Mutational analysis of a minibinder against dephospho-CoA kinase

The target is dephospho-CoA kinase from Clostridiaceae bacterium.

Target sequence: MFVLGITGGIGTGKSTVASILRAAGIPVIDADAIAHELTLSRGETTEKIAQALGGDLLDADGALDRERVASLAFTNKRFLDTLSAIIHEDVIRAMDEKLEQGKRNKTKVMALDVPLPVKRGFLDV

Starting binder sequence: RPPVKRIVEEDFGGFRFSVYEDEEGYEYLDIRFRAVDDNLIITLEIDDPELVEEAVELVLDVIEQLEELREQ

Predicted complex (target, then binder):
């Protein structure tokens, strides 16, 4: 199997490349979409956040309260650093799980839509 | 972060191909092309050398389609 990493800022054509790959039938793993999904409902990631930072960060459905989190992150570096570390670690794990599932399914090619290439821990954290 | 040793750098067809090797001997192929702001990077992680030609052909096809859309 080979893995394409796509990185780039807004307006660089990254989303266009992702669209071209998807139209060719190539699975594209979106790191931002994974981060969103991990915080969208009750689960392991949101439970870690609640245990580390407080259960009042979750709404009634167990999703992350984005307004409350944004308010605290703006003024509290320790809060932001802890939150980001929990989410980042779980995003990397979820991407690795999807790549391993692709290998088990004998997928020839997969793409990662990420800020940086993720192989061998070269992400800047 | 681990240092990366550059092995090969070639210019071909308006693209720059760079092969890097980390301290563990893992090789990266980095293909850069003229983007709107030079921040678009496509990388390949290949664990089977027999797939290298196919992987490069896919990237070149993607780049060609992207450039065609930008000319509109």
């Amino acid at each position: 199997m080979f893995v394409l990493g796509i990185t780039g800022g807004i307006g660089t054509g990254k989303s266009t490349v992702a669209s071209i790959l998807r139209a060719a039938g190539i699975p594209v793993i979106d790191a931002d979409a994974i981060a969103h999904e991990l915080t969208l409902s009750r689960g392991e990631t949101t439970e870690k956040i609640a245990q580390a930072l407080g259960g009042d960060l979750l709404d009634a459905d167990g999703a992350l309260d984005r307004e409350r989190v944004a308010s605290l992150a703006f003024t509290n570096k320790r809060f932001l650093d802890t939150l980001s570390a929990i989410i980042h670690e779980d995003v990397i794990r979820a991407m690795d799980e999807k790549l391993e599932q692709g290998k088990r399914n004998k997928t020839k090619v997969m793409a990662l839509d990420v800020p940086l290439p993720v192989k061998r821990g070269f992400l800047d954290v | 972060r681990p240092p990366v040793k550059r092995i090969v750098e070639e210019d071909f067809g308006g693209f720059r191909f760079s092969v890097y090797e980390d301290e563990e001997g893992y090789e990266y192929l980095d293909i850069r092309f003229r983007a709107v702001d030079d921040n678009l990077i496509i990388t390949l992680e290949i664990d089977d050398p027999e797939l290298v030609e196919e992987a490069v052909e896919l990237v070149l096809d993607v780049i060609e389609q992207l450039e065609e859309l930008r000319e509109q």

All structures and binding effects described here are computational predictions, not experimental measurements.

The first mutant of the binder combines V4N, Y28E, T43K and E54Q. Originally, V4 has no steady contact, Y28 rests on target F122, T43 pairs its backbone with target G5, and E54 forms a salt bridge with target K108. Predicted binding is greatly reduced. The complex cannot be modelled reliably, perhaps because an aromatic contact and a charge pair disappear together.

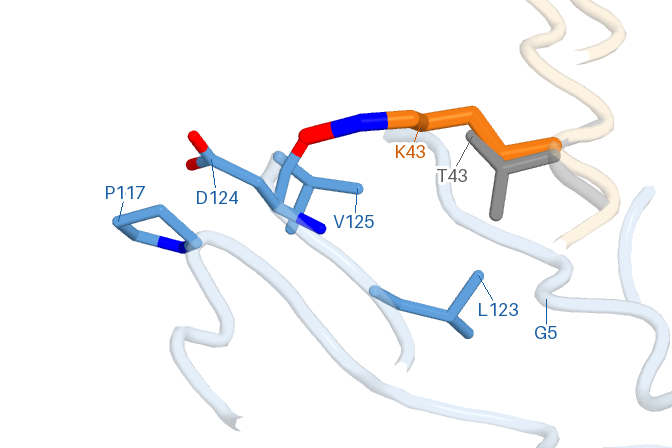
Binder mutation T43K, with the old side chain gray, the new one orange, and target residues including G5, P117 and D124 blue. The close-ups each come from a single predicted structure, whose polar contacts are dashed; the text counts only contacts that most of the models share.

A35P, L44H, E54M and Q65I alter residues that respectively graze target T12, lie against target F2 and L4, pair with target K108 and touch target I20. The calculation strongly disfavors this mutant. No dependable pose emerges; plausibly, polar histidine suits the hydrophobic patch poorly, or proline disturbs its strand.

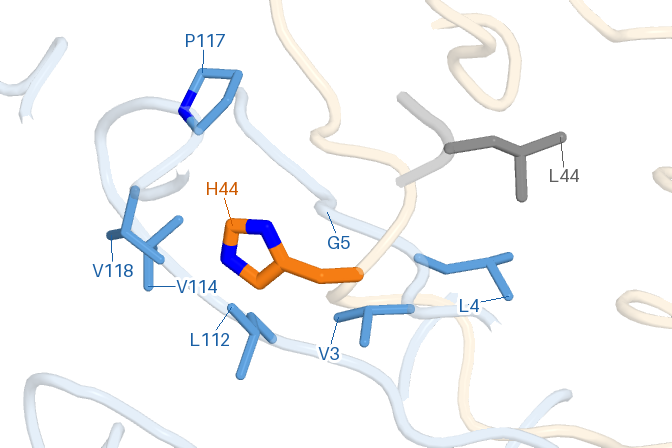
L44H, superimposed on the earlier pose, near target V3, L4 and G5.

The next mutant carries R1S, E45T and L69A. R1 forms a salt bridge with target D124, E45 shares a backbone hydrogen bond with target V3, and L69 brushes target T16 and I20. Predicted binding is improved, and this becomes the current lead. S1 has no steady partner and A69 only grazes target T16, while T45 keeps the backbone bond and adds contact with target F122. Threonine's preference for strands may help, although its contribution is not isolated.

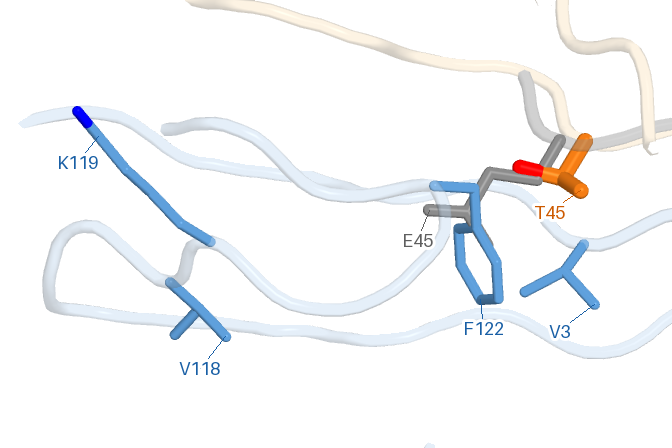
E45T beside target V3 and F122.

L40R, D47Y and L58Y follow. L40 lies against target T12 and K14, D47 hydrogen-bonds to target M1, and helical L58 meets target F2, L4 and I26. The predicted effect is strongly negative. The binder's placement becomes uncertain, possibly because arginine repels target K14 or the tyrosines crowd their neighbors.

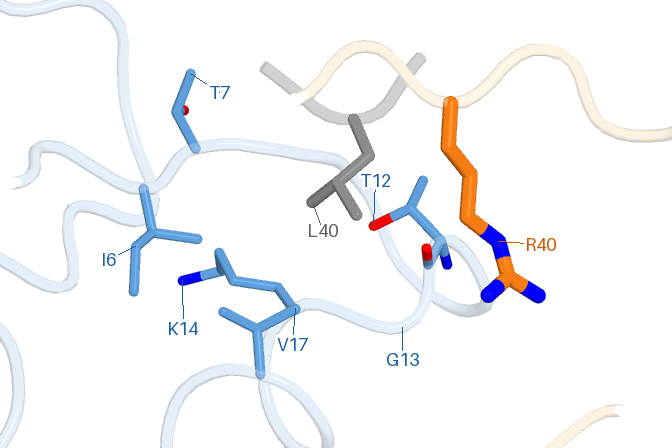
L40R, overlaid on the earlier pose, near target T12 and K14.

T43S and V59F change a strand residue bonded to the backbone of target G5 and a helix residue touching target L4. The pair is predicted to be beneficial and joins the current lead. Both contacts persist, although binder D47 loses its backbone pairing with target M1 and binder V62 leaves target V17. Phenylalanine may fill the hydrophobic space beside target L4 more fully, but serine could also contribute.

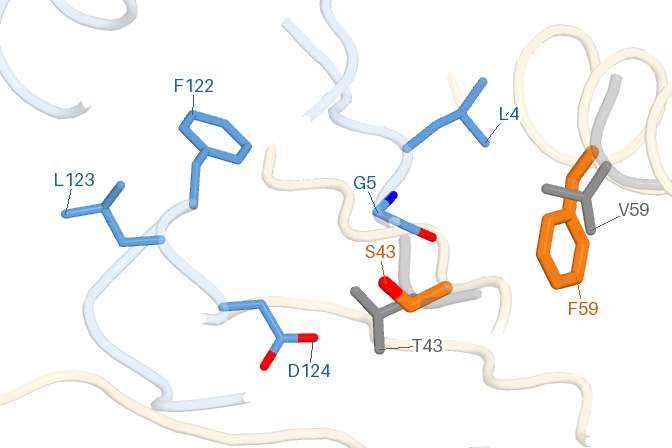
T43S and V59F with target L4 and G5.

In the V4D and L66F mutant, the replaced valine touches target K119 and the leucine touches target T16 and V17. Predicted binding is essentially unchanged, so the current lead stays. F66 additionally reaches target G13, whereas D4 has no steady contact; binder Y28 and T45 both leave target F122, with Y28 meeting target R120. Gains and losses may cancel.

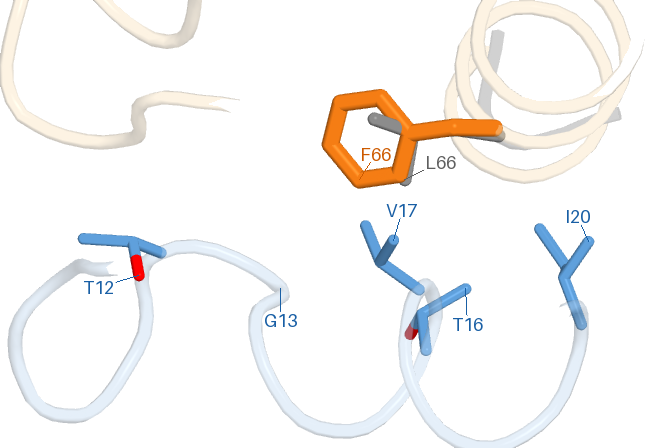
L66F beside target G13, T16 and V17.

R34F, N39G and A55G affect, respectively, a residue without a steady partner, one skimming target T7, G8, G9 and T12, and one resting on target F2. The combination is predicted to be strongly deleterious. F34 finds no partner and both glycines make only marginal contact. Binder E54 gains target F2, but binder Y28 loses target F122 and binder V62 loses target I20. Flexible glycines or an exposed phenylalanine might unsettle the fold.

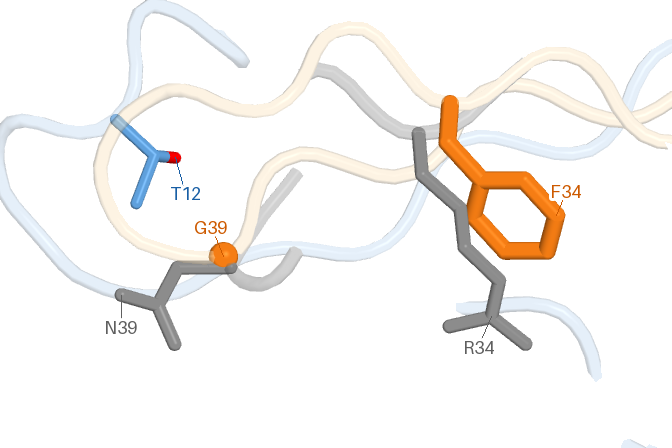
N39G and R34F with target T12.

Y28L and E54N replace the ring lying on target G121 and F122 and the carboxylate paired with target K108. Predicted binding falls sharply. No reliable complex is obtained, and since the first mutant changed these same positions, either contact may be important.

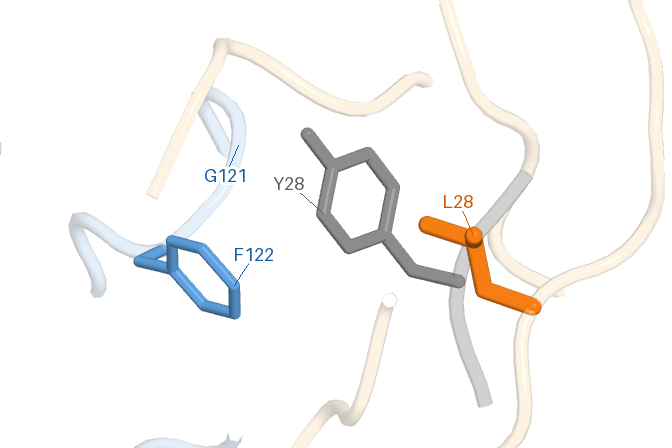
Y28L, placed on the earlier pose, near target G121 and F122.

Another mutant combines R32H, N39Q, T45N and D48Y. R32 pairs with target D124 near the like-charged target K119, and T45 contacts target V3 and F122; N39 skims the target loop around G9, and D48 grazes target M1. The calculation strongly disfavors the set. The binding mode is unresolved, with loss of the salt bridge or of strand-favoring threonine as possible causes.

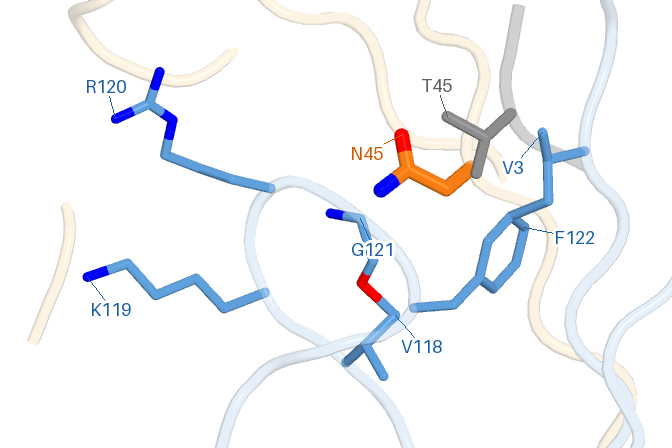
T45N near target V3 and F122.

I41V and V62A each shorten a hydrophobic side chain. I41 pairs its backbone with target T7, while V62 sits against target I20 and L21. The predicted effect is large and negative. The binder has no well-defined position. Because valine can make the same backbone bond as isoleucine, lost helix packing is the likelier, though unproven, explanation.

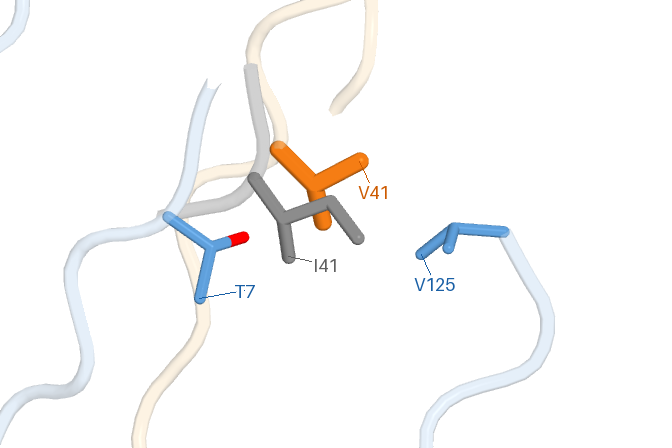
I41V with target T7 and V125.

N39Q, S43Y, T45K and A55Y all add bulk. N39 lightly touches the target loop around G9, S43 and T45 pair with target G5 and V3, and A55 meets target F2. Predicted binding is much reduced. No trustworthy arrangement results, suggesting that the paired strand or the helix face cannot accommodate such large residues.

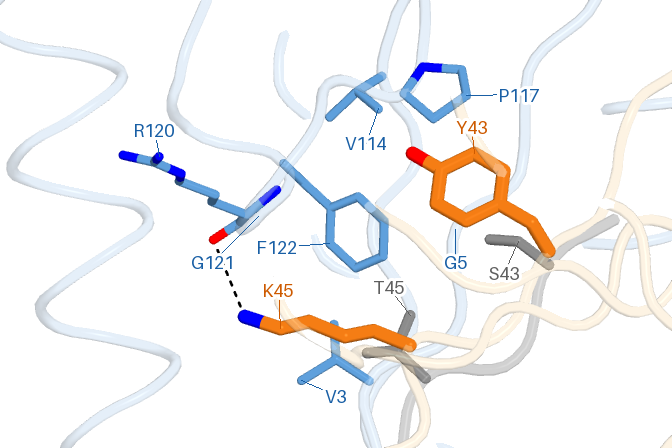
S43Y and T45K near target V3, G5 and F122.

S1I and F59L replace a terminal serine grazing target V118 and the ring against target L4. The pair is predicted to be highly deleterious. I1 touches target I92 and makes a backbone hydrogen bond to target R120, and binder D47 gains a salt bridge with target K103. However, L59 has no steady contact, and binder V62 leaves target I20 and L21. Helix packing appears to outweigh these peripheral gains.

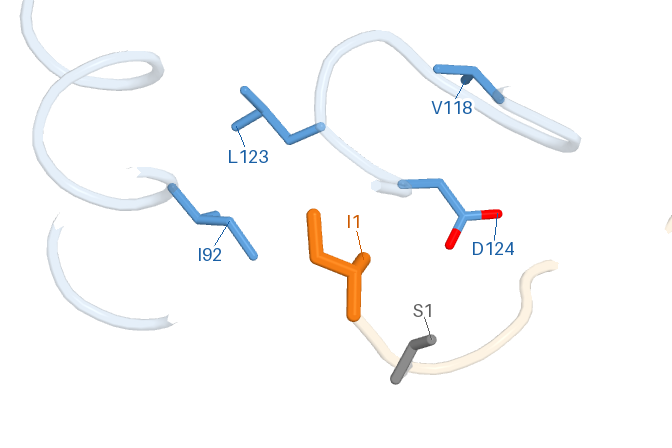
S1I with target I92 and V118.

L40F, I46D, L58E and R70N come next. L40 contacts target T12 and K14, I46 and L58 both meet target F2, and R70 lacks a steady partner. This mutant is strongly disfavored by the calculation. It cannot be placed with confidence, probably because two carboxylates are costly to bury against a hydrophobic surface.

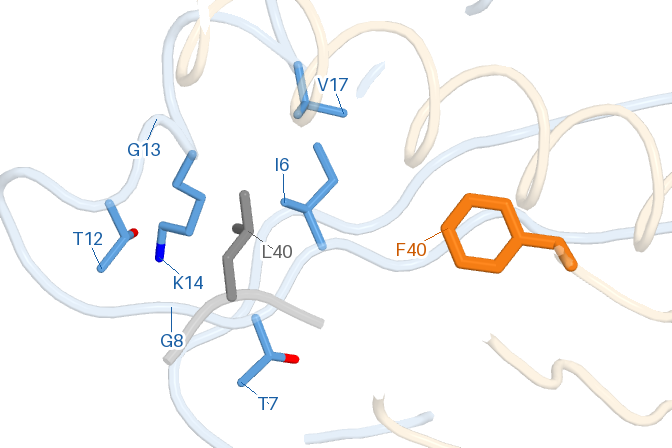
L40F, superimposed on the earlier pose, near target T12, G13 and K14.

V4W and I42S change residues touching target K119 and V17, respectively. Predicted binding drops steeply. The geometry of the complex is uncertain; serine may leave a hydrophobic gap beside the target helix, although the bulky tryptophan could also interfere.

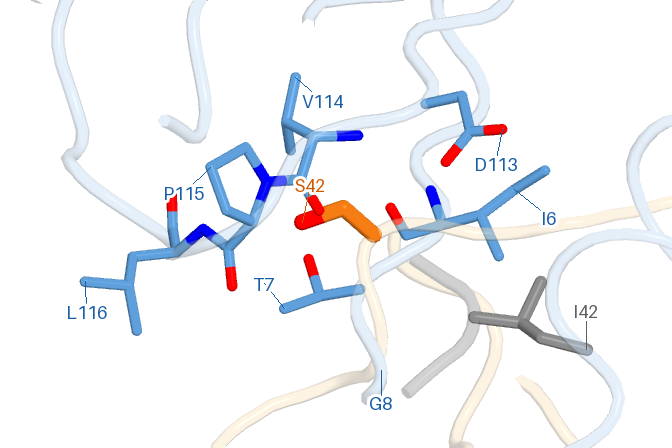
I42S, overlaid on the earlier pose, near target I6, T7 and G8.

S43T, T45E, F59L and A69L alter the residues paired with target G5 and V3, the ring on target L4, and an alanine grazing target T16. The predicted effect is strongly negative. No convincing pose is found. Three mutations restore residues tolerated in the starting design, so suspicion falls on F59L, which also appeared in an earlier disfavored mutant.

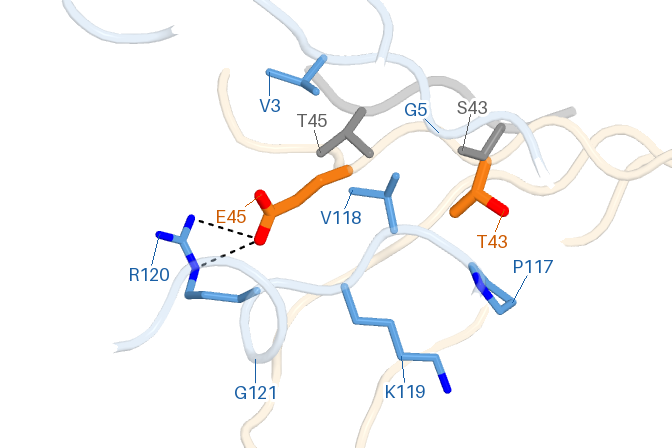
T45E and S43T beside target V3 and G5.

E54Q and L66I are conservative changes to the partner of target K108 and a leucine against target T16 and V17. Predicted binding is greatly reduced. Q54 only brushes target F2 and K108, I66 retains just target V17, and binder V62 loses target I20. Neutral glutamine cannot form the salt bridge, and isoleucine's branching near the backbone may further loosen the helix contact.

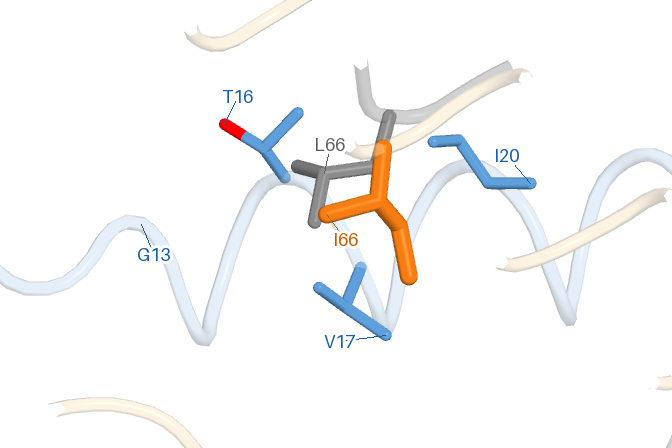
L66I near target T16, V17 and I20.

S43K and A55V enlarge the serine bonded to target G5 and the alanine facing target F2. Together they are predicted to be strongly deleterious. The model yields no reliable interface, consistent with limited room at one or both positions, as earlier enlargements also suggest.

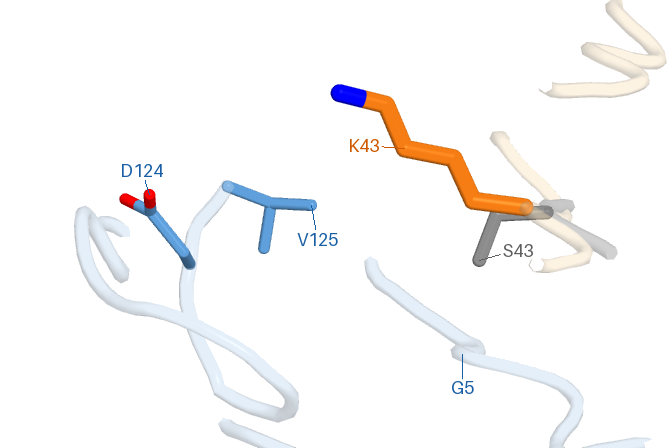
S43K with target G5, D124 and V125.

N39G, A55G, L58T and L66F are then combined. N39 skims the target loop around G9, A55 meets target F2, L58 contacts target F2, L4 and I26, and L66 touches target T16 and V17. The calculation favors this mutant, which becomes the current lead. The glycines touch lightly, T58 retains only target F2, and F66 adds target G13. Binder D47 regains backbone pairing with target M1 and forms a salt bridge with target K103, while binder E54 reaches target F2. Smaller residues at 55 and 58 may let the helix settle differently. Both glycines were previously disfavored alongside R34F, implicating either that mutation or a dependence on context.

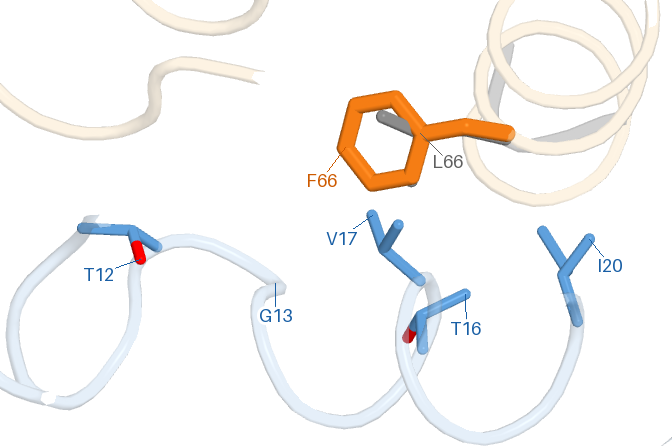
L66F among target G13, T16, V17 and I20.

This mutant is the best design overall, with predicted binding far better than at the start. It carries R1S, N39G, T43S, E45T, A55G, L58T, V59F, L66F and L69A.

Final binder sequence: SPPVKRIVEEDFGGFRFSVYEDEEGYEYLDIRFRAVDDGLIISLTIDDPELVEEGVETFLDVIEQFEEAREQ

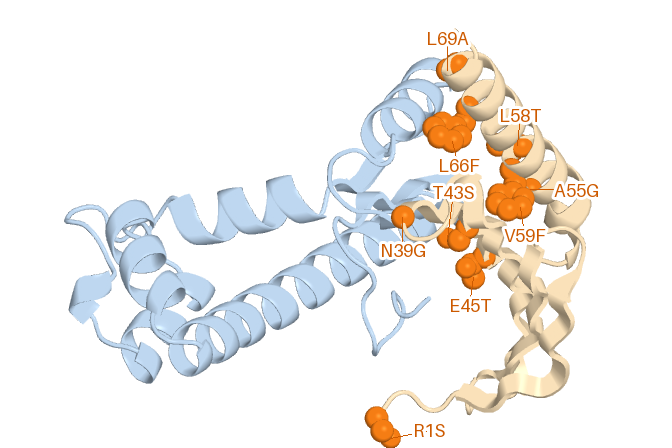
The final complex, with the target pale blue, the binder pale orange, and side chains that differ from the start as orange spheres.

Against this target, the predictions favor a binder strand whose positions 41, 43 and 45 pair through the backbone with target T7, G5 and V3, with a small residue at 43 and threonine at 45. The intervening side chains are best kept hydrophobic: L40 against target T12 to K14, I42 against target V17, and L44 and I46 around target F2. On the binder helix, the favored pattern places L51 by target M1 and F2, compact residues at 55 and 58, F59 on target L4, V62 on target I20 and L21, and F66 across target G13, T16 and V17. Acidic binder residues D47 and E54 complement target K103 and K108.

The predictions disfavor mutants that neutralize binder E54, put large residues at 43 or 55, shrink F59 or V62, or introduce polar or charged groups at the strand's hydrophobic positions. Because every mutant combines several mutations, these individual preferences remain inferences.